# Substitutions in a three-helix minibinder against a J domain-containing protein

The site studied here poses a mixed chemical problem. Its centre is greasy, built from target residues such as F60, V68, L69, F71 and I72, and it continues onto a strand region that includes I24, F29 and V31. Around this lie polar and charged groups: E83 and K134 on helices, D64 and K65 near a loop, and strand residues whose backbones can form hydrogen bonds. A binder must cover the greasy surface without burying charge there, and still satisfy the polar rim.

The target is a J domain-containing protein from the PVC group of bacteria, and the sequence may cover only one domain of it.

Target sequence: MLRLFEPTNVISLERAEVLSEATIDNFHFKVTLNPVEKSSCILWFKDCLVSDIFEALGKFSYFDKRNVLDFIVRYSTSVDLREEIDKRHFERRIDNLSPSYFKVIETLDERSKESAYRTLYDLDDIIEKGELAKKRKIMAKKFHPDAGGDHRAMTVINEAYEFLLTRATP

The starting binder is a 65-residue protein with three helices. Helix 2 supplied most of the modelled contacts, and helices 1 and 3 supplied the rest.

Starting design: SDEDLEELLSKYSAKRLRRILRATRIIIALVESDKKADPEEKEYLLDFLEELKSEAEKIIARRER

Predicted complex (target, then binder):
């Protein structure tokens, strides 16, 4: 069961009344009225780095606390889908990094490096040690000299890892 | 609270609770951005979502000690 609640329907979004929207990082969310059932709303999701198409994540009743709670809990149960999406997002992002990106990071002063390291690893305020290690492995597959990568890229990736590890929660 | 949030959330792992927190933050942002909704209904729901967020954060902190 890879889908949360309902199949994706791009045409439905084009005709739906948008009640709200928010962008968090590269993720774009919209809430629309459900044209079939006036008492419910549909949550739509798009990863702007992966797709131009919104997907329906599910429906819920906007001001029904119990329904909102149930929706939040069910949204979290799609572990495999969310992890695969997160992995694909990160892989696509690093495929677009140029050698000059790493050269710029090398030239930054120490204060500026933390922000650049967080951006390189695509991290928020909270850094989990396991996620950090996983992302380094993904980058190593692409940028390791044995894979044809530039030595400078791996040096920066490893220096960023060591720095960010000092900021990670256990 | 009415839903007994501590009891409900206590059965989840810290990783699952972080995903619940992420979803909760998204819904908070969406509710806050809805300018057509009744302000009293928004505040009622936002108060509940902040309580949900706070409870999940407390449980995560306890488990990761």
């Amino acid at each position: 069961m890879l889908r949360l609640f309902e199949p994706t329907n791009v045409i439905s979004l084009e005709r739906a009344e948008v009640l709200s929207e928010a962008t968090i990082d590269n993720f774009h969310f919209k809430v629309t009225l459900n044209p079939v059932e006036k008492s419910s709303c549909i949550l739509w999701f798009k990863d702007c780095l992966v797709s131009d198409i919104f997907e329906a994540l599910g429906k819920f009743s906007y001001f029904d606390k119990r329904n909102v709670l149930d929706f939040i809990v069910r949204y979290s149960t799609s572990v495999d889908l969310r992890e695969e999406i997160d992995k694909r997002h990160f892989e696509r992002r690093i495929d677009n990094l140029s050698p000059s990106y790493f050269k710029v990071i090398e030239t930054l002063d120490e204060r500026s490096k933390e922000s650049a390291y967080r951006t390189l690893y695509d991290l928020d305020d909270i850094i989990e040690k396991g996620e950090l290690a996983k992302k380094r492995k993904i980058m190593a597959k692409k940028f390791h000299p044995d894979a044809g990568g530039d030595h400078r890229a791996m040096t920066v990736i490893n220096e960023a890892y060591e720095f960010l590890l000092t900021r990670a929660t256990p | 609270s009415d839903e007994d949030l501590e009891e409900l959330l206590s059965k989840y792992s810290a990783k699952r609770l972080r995903r619940i927190l992420r979803a909760t933050r998204i819904i908070i942002a969406l509710v806050e951005s809805d300018k057509k909704a009744d302000p009293e209904e928004k505040e009622y729901l936002l108060d509940f979502l902040e309580e949900l967020k706070s409870e999940a954060e407390k449980i995560i902190a306890r488990r990761e000690r």

Nothing below was measured in a laboratory: the structures and the effects on binding are all computed. Each variant was compared with the best design so far and replaced it only if predicted to be better.

## 1. D to S at position 34 and L to M at position 52

This variant carried two substitutions, one in the loop after helix 2 and one in helix 3. It was a poorer predicted binder, so the starting design remained the best design so far. D34 had lain against the target's L19 and Y62, with a hydrogen bond to Y62, while L52 had packed on L69 and I72. The model of the variant did not settle into a dependable complex, so its new contacts cannot be read. Serine is smaller than aspartate and probably covered less of the target, but the two changes were not separated.

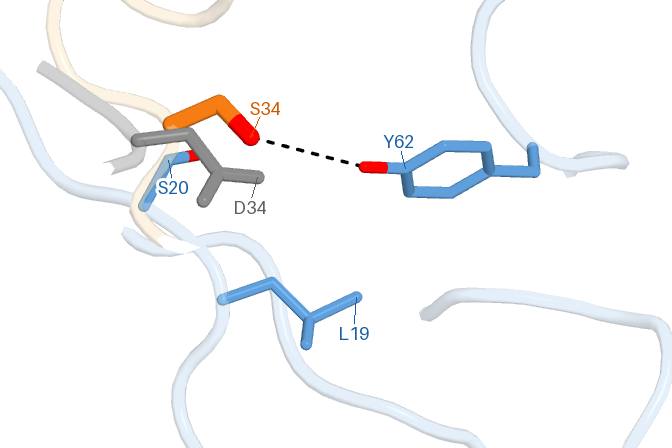
D to S at position 34, with the old side chain in gray, the new one in orange and the target's L19, S20 and Y62 in blue. In every panel, a dashed line is a polar contact in that particular model; the text goes by what most predictions agree on, which may be fewer bonds.

## 2. T to S at position 24 and L to K at position 30

Both substitutions fell in helix 2. Predicted binding was far weaker, and the variant was dropped. T24 had only grazed the target's I72. L30 was much more involved, packing on S20, E21, A22, F29 and V31 while its backbone hydrogen-bonded to S20. No reliable placement of the variant emerged. The likely problem was lysine's charge in a largely nonpolar contact, although the change at position 24 came with it.

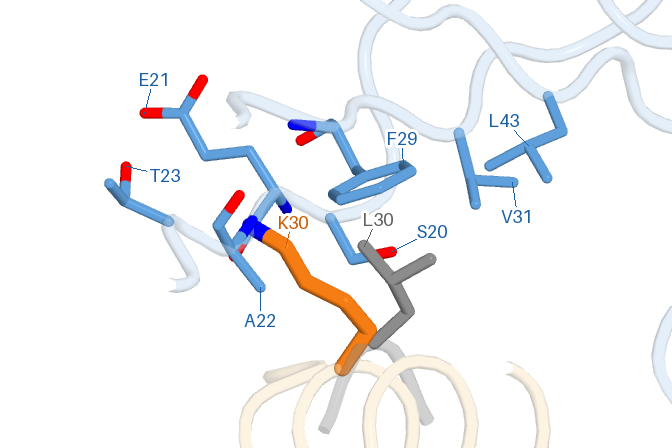
L to K at position 30, laid onto the earlier design's pose, with the target's S20, E21, A22, T23, F29, V31 and L43.

## 3. I to E at position 26 and F to Y at position 48

Here one substitution was in helix 2 and the other in helix 3. The pair was predicted to be harmful, and the best design so far did not change. I26 had packed on the target's I24 and F29, and F48 on K65 and L69. The modelled complex was too uncertain to show what replaced those contacts. Glutamate puts a negative charge against two nonpolar residues, a plausible cause of the loss, whereas tyrosine keeps the aromatic ring and adds a hydroxyl. The test did not isolate either change.

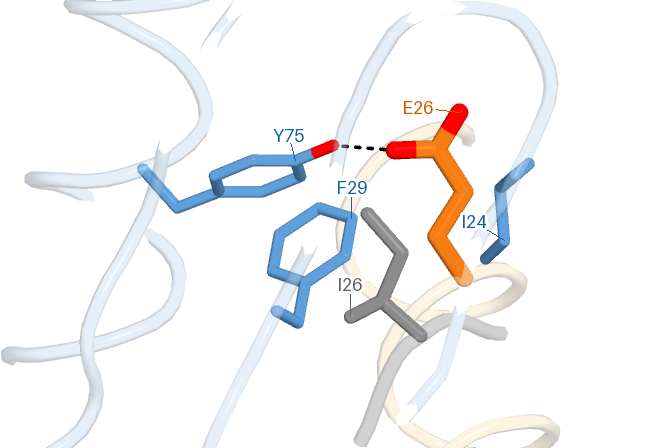
I to E at position 26, with the target's I24, F29 and Y75.

## 4. S to N at position 33 and L to M at position 45

These substitutions sat near the end of helix 2 and in helix 3. The variant was a better predicted binder and became the best design so far. N33 kept the hydrogen bond that S33 had made to the backbone of the target's E21. At position 45, leucine had packed on Y62, F63 and V68; methionine gave up Y62, kept the other two and added D64 and K65. Elsewhere, I27 gained F60 and L52 lost I72. Methionine's longer, flexible side chain may have helped it reach the new neighbours, but the gain belongs to the pair.

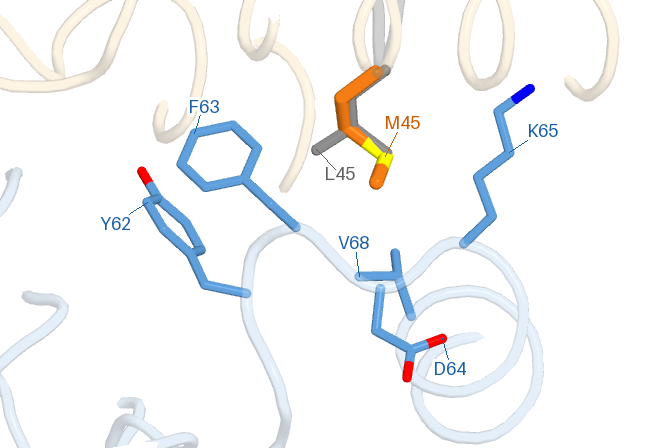
L to M at position 45, with the target's Y62, F63, D64, K65 and V68.

## 5. I to Q at position 26

This single substitution returned to the middle of helix 2. The variant was expected to be a far weaker binder, and it was not carried forward. I26 still packed on the target's I24 and F29 in the best design so far, but with glutamine the model gave no trustworthy arrangement. Glutamine is close to isoleucine in size but polar, so the loss probably reflects the cost of placing an amide against a nonpolar surface. Charge is evidently not required to cause trouble here.

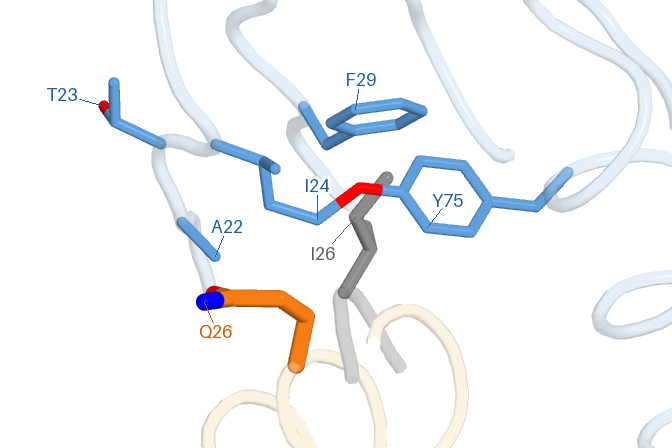
I to Q at position 26, with the target's A22, T23, I24, F29 and Y75.

## 6. R to K at position 22 and L to E at position 30

Both changes were in helix 2. Predicted binding was weaker, and the previous design was kept. R22 had sat near the target's R82, a like charge; K22 instead formed a salt bridge with D86. E30 left the strand residues that L30 had covered and paired with R92, also touching L4. The whole pose shifted: I26 lost I24 and F29 in favour of I85 and H89, I27 lost F60, and R16 gained S76. The two new salt bridges apparently did not repay the lost nonpolar contact.

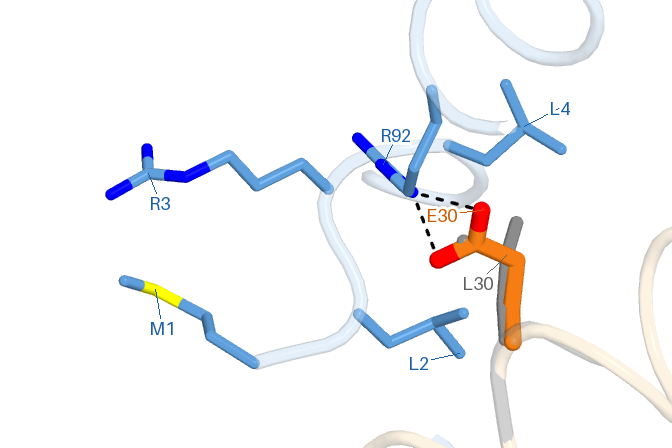
L to E at position 30, with the old binder laid onto the new pose and the target's M1, L2, R3, L4 and R92.

## 7. L to G at position 5

This substitution lay in helix 1. It made little predicted difference, and the best design so far stayed in place. L5 had only brushed the target's L69, and G5 held no lasting contact. Nearby changes went both ways: L8 lost L69, I27 exchanged I72 for V68 and L30 lost F29, while R16 gained S76 and A23 gained F71. A side chain with so little contact probably had little to lose.

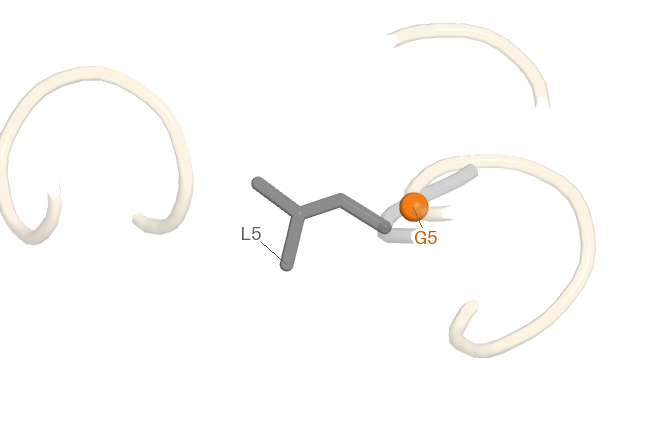
L to G at position 5, with the old binder laid onto the new pose and no target residue close enough to be drawn.

## 8. L to F at position 49

This variant enlarged a side chain in helix 3. It was predicted to be very harmful and was set aside. L49 had lightly touched the target's V68 and I72, and the model with phenylalanine gave no dependable pose. Both residues are nonpolar, so polarity cannot be the cause. The larger ring may simply have been too bulky for the space, though no new contacts were available to confirm it.

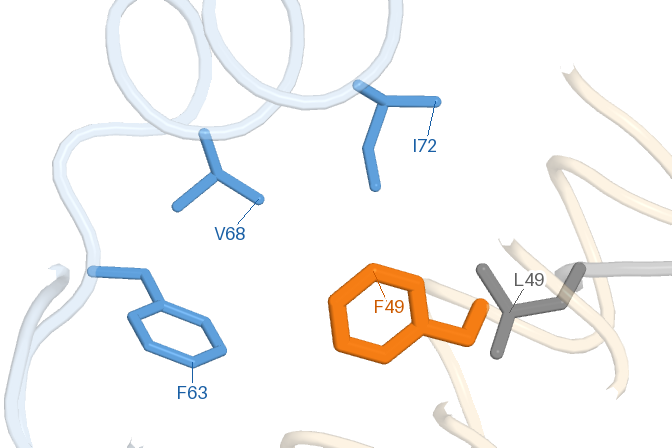
L to F at position 49, with the target's F63, V68 and I72.

## 9. I to V at position 26 and N to S at position 33

Two helix 2 positions changed, the second returning to its original residue. Predicted binding was essentially unchanged, so the variant did not replace the best design so far. V26 still packed on the target's I24 and F29, and S33 still hydrogen-bonded to the backbone of E21. S13 gained D124, while R16 lost T77 and I27 lost F60. Valine is smaller than isoleucine but equally nonpolar, which may be why the contact survived.

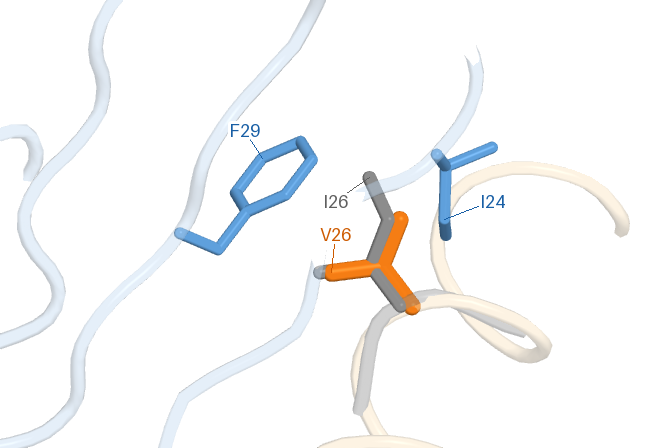
I to V at position 26, with the old binder laid onto the new pose and the target's I24 and F29.

## 10. K to A at position 42

This substitution shortened a side chain in helix 3. It was predicted to be harmless, with no gain to carry forward. K42 had packed on the target's F63, and A42 made no steady contact. The hydrogen bond from Y44 to K65 also disappeared. Since predicted binding held, K42 probably contributed little in this design.

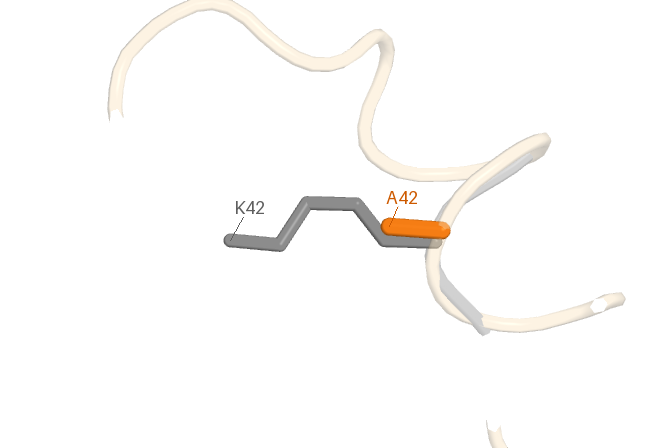
K to A at position 42, with the old binder laid onto the new pose and no target residue close enough to be drawn.

## 11. L to N at position 30

Position 30 was now changed alone. The variant was predicted to bind about as well as the best design so far, which was retained. N30 gave up leucine's contacts with S20, E21, A22, F29 and V31 and formed a hydrogen bond to the target's R92 in a shifted pose. L8 lost L69, R16 exchanged T77 for S76, and I26 lost I24; R18 gained I126 and R22 gained Y75. Asparagine is polar but uncharged, which may make it easier to accommodate than lysine or glutamate. The contacts do not fully explain why so large a rearrangement cost so little.

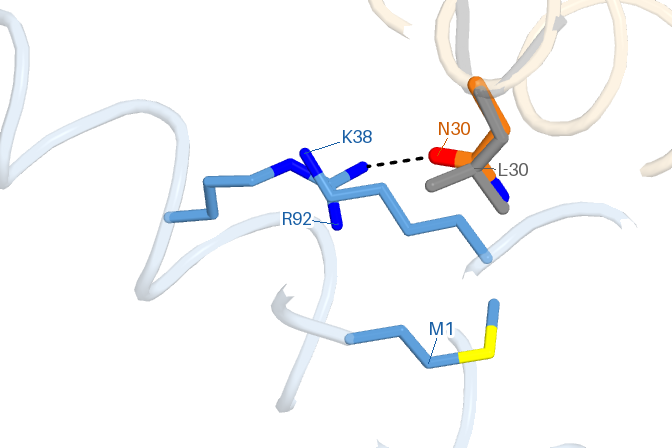
L to N at position 30, with the old binder laid onto the new pose and the target's M1, K38 and R92.

## 12. E to K at position 41

This substitution reversed a charge in helix 3. The variant was a better predicted binder and became the best design so far. E41 had scarcely touched the target's F63, whereas K41 packed against it. S13 also gained D124, R16 gained S76 and I27 gained V68. Lysine's longer side chain probably covered F63 more fully, and as the only change made, it accounts for the predicted gain.

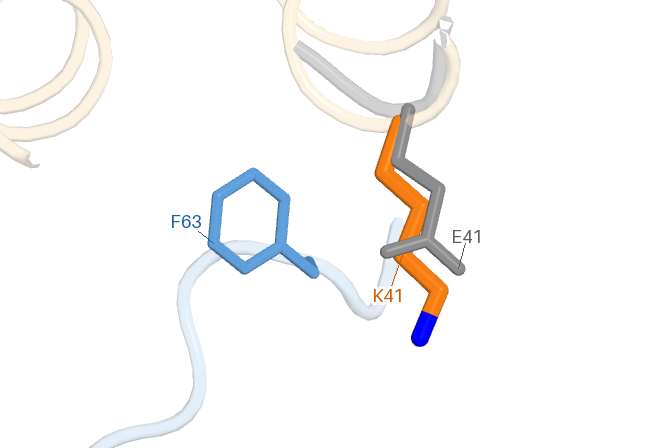
E to K at position 41, with the old binder laid onto the new pose and the target's F63.

## 13. Y to L at position 12

Here an aromatic residue in the loop before helix 2 was replaced. No meaningful predicted change followed, and the previous design was kept. Y12 had lightly touched the target's V73 and D125, and L12 held neither. S13 lost D124, and R16 lost both S76 and its salt bridge with D124, while R22 gained H89. The tyrosine's light contact is consistent with its small effect, and the outer polar contacts also seem to have been dispensable.

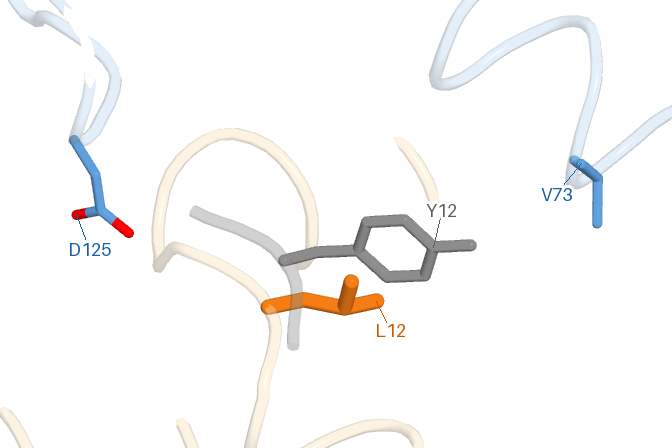
Y to L at position 12, with the target's V73 and D125.

## 14. I to F at position 27 and D to Y at position 34

One substitution was in helix 2 and the other in the loop that follows it. Together they gave a predicted gain, and the variant became the best design so far. F27 kept isoleucine's contacts with the target's F60, V68, F71 and I72 and added L43. Y34 lost aspartate's hydrogen bond to Y62 but still packed on L19 and Y62, and added F63. The backbone of L30 gained a hydrogen bond to Y62. Against this, R16 lost its salt bridge with D124, R19 its hydrogen bond to the backbone of S76, and I20 its contact with S76. Two larger aromatic side chains probably covered more nonpolar surface, but their shares cannot be divided.

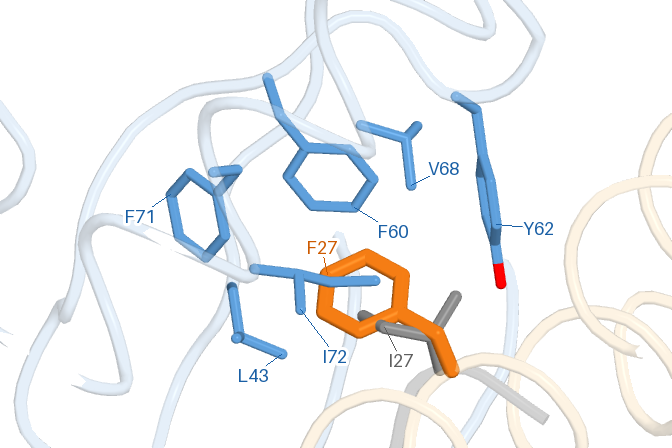
I to F at position 27, with the target's L43, F60, Y62, V68, F71 and I72.

## 15. A to L at position 37

This substitution enlarged a side chain in the loop between helices 2 and 3. It was expected to give a weaker binder, and the best design so far was unchanged. A37 had packed on the target's F63, yet the larger L37 hardly met it. V31 lost Y62 and K41 lost F63, while I20 gained S76 and L30 gained S20. Leucine's extra bulk probably disturbed a close fit around F63.

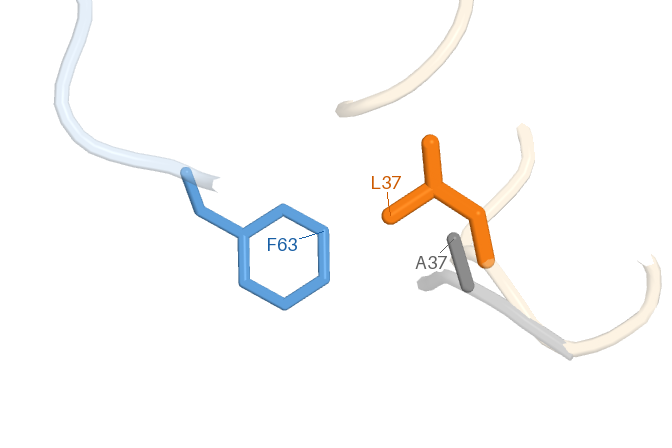
A to L at position 37, with the target's F63.

## 16. L to M at position 30 and A to V at position 37

This variant combined a helix 2 change with another in the following loop. Predicted binding was far weaker, and neither substitution was kept. M30 retained contact with the target's E21, A22, F29 and V31 and added S20 and K30; its backbone kept the hydrogen bond to S20 but lost the one to Y62. V37 held F63 and added L19, while Y44 lost its hydrogen bond to K65. These contacts do not account for so large a loss, and the pair leaves its source open.

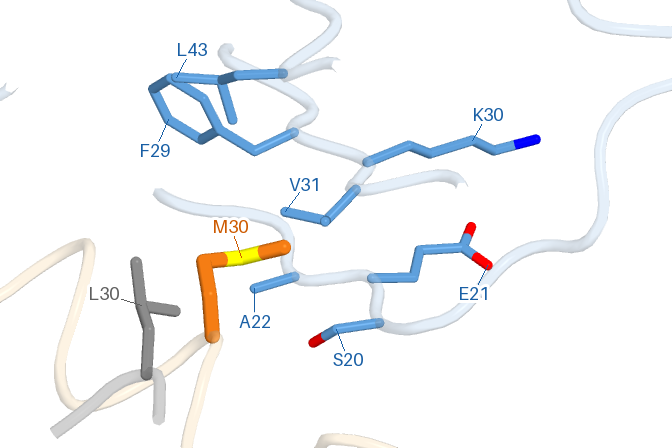
L to M at position 30, with the target's S20, E21, A22, F29, K30, V31 and L43.

## 17. I to Q at position 20

This single substitution was in the first half of helix 2. It brought a large predicted loss, and the variant was rejected. I20 had only skimmed the target's I72 and S76, and Q20 packed on S76. L8 lost L69. Glutamine's polarity may suit the neighbourhood of I72 poorly, but the modest contact changes do not explain the size of the effect.

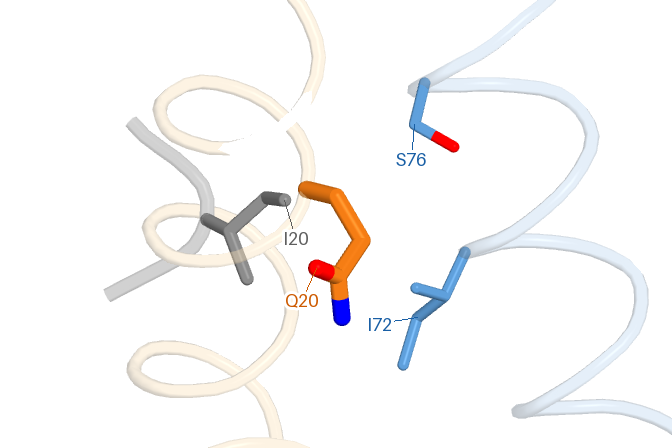
I to Q at position 20, with the target's I72 and S76.

## 18. A to M at position 23

This substitution lengthened a side chain in the middle of helix 2. The variant was expected to be a stronger binder and became the best design so far. M23 packed on the same target residues as A23, I72 and Y75, but the pose shifted around it. Y12 gained T77, F27 gained F63 and L30 gained S20; L30's backbone hydrogen bond to Y62 was lost, as were the contacts of V31 and Y34 with Y62. Methionine's larger nonpolar side chain may cover the surface better, although the list of its own partners did not grow.

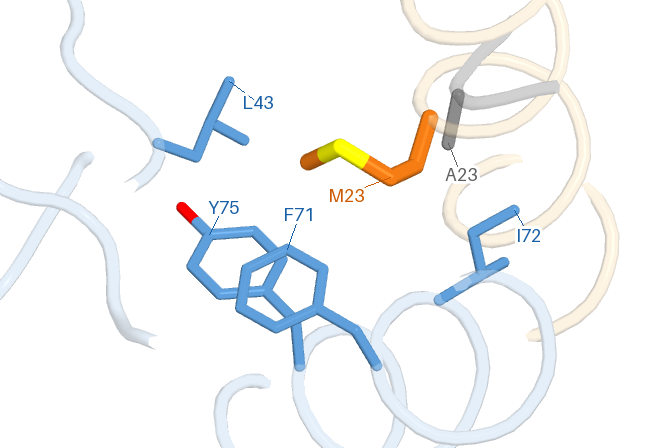
A to M at position 23, with the target's L43, F71, I72 and Y75.

## The final design

The overall best was the variant from the last trial. It combined A23M, I27F, S33N, D34Y, E41K and L45M, and was predicted to bind far more strongly than the starting design, with a confidently modelled interface.

Final design: SDEDLEELLSKYSAKRLRRILRMTRIFIALVENYKKADPEKKEYMLDFLEELKSEAEKIIARRER

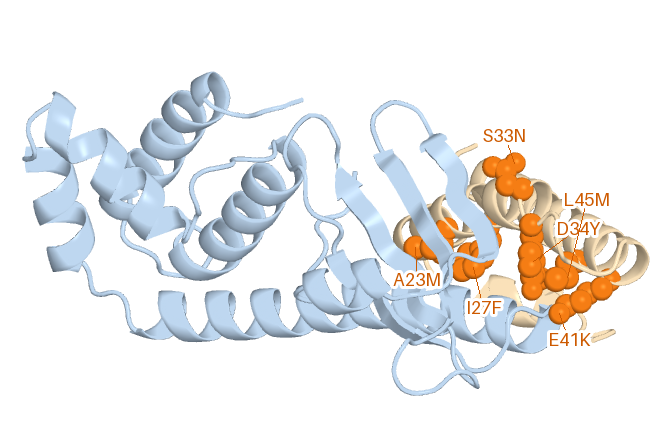
The whole final complex, with the target in pale blue, the binder in pale orange and the side chains that differ from the start as orange spheres.

## What this target wants from a binder

The predictions favored a nonpolar face on helix 2. Position 26 wants a branched nonpolar side chain against I24 and F29: isoleucine served well, valine was tolerated alongside N33S, and glutamine alone was very costly. Position 27 sits among L43, F60, F63, V68, F71 and I72, where phenylalanine was favored, though it was tested only with D34Y. Methionine suited position 23, over I72 and Y75, and isoleucine should stay at position 20.

Position 30 calls for more caution. Leucine covers the strand from S20 to A22, along with F29 and V31, and no replacement improved on it. Variants with a charge there fared worse, always alongside a second change, while asparagine alone was neutral.

Around the rim, the predictions favored a side chain at position 33 that can hydrogen-bond to the backbone of E21, which both serine and asparagine did. They also favored lysine at position 41, which in the final model packed on D64 and hydrogen-bonded to the backbone of F63. Tyrosine at 34 and methionine at 45 belonged to improved pairs, so their separate value is unproven. K15 and R19 formed salt bridges with E83 in the final model, but neither was tested.

What to avoid is polarity at positions 20 and 26, charge at position 30, and added bulk at positions 37 and 49. Alanine at 37 was better than leucine, and valine there appeared only in a poor pair. Positions 5, 12 and 42 tolerated smaller side chains with little predicted effect, which makes them reasonable places to change for other reasons.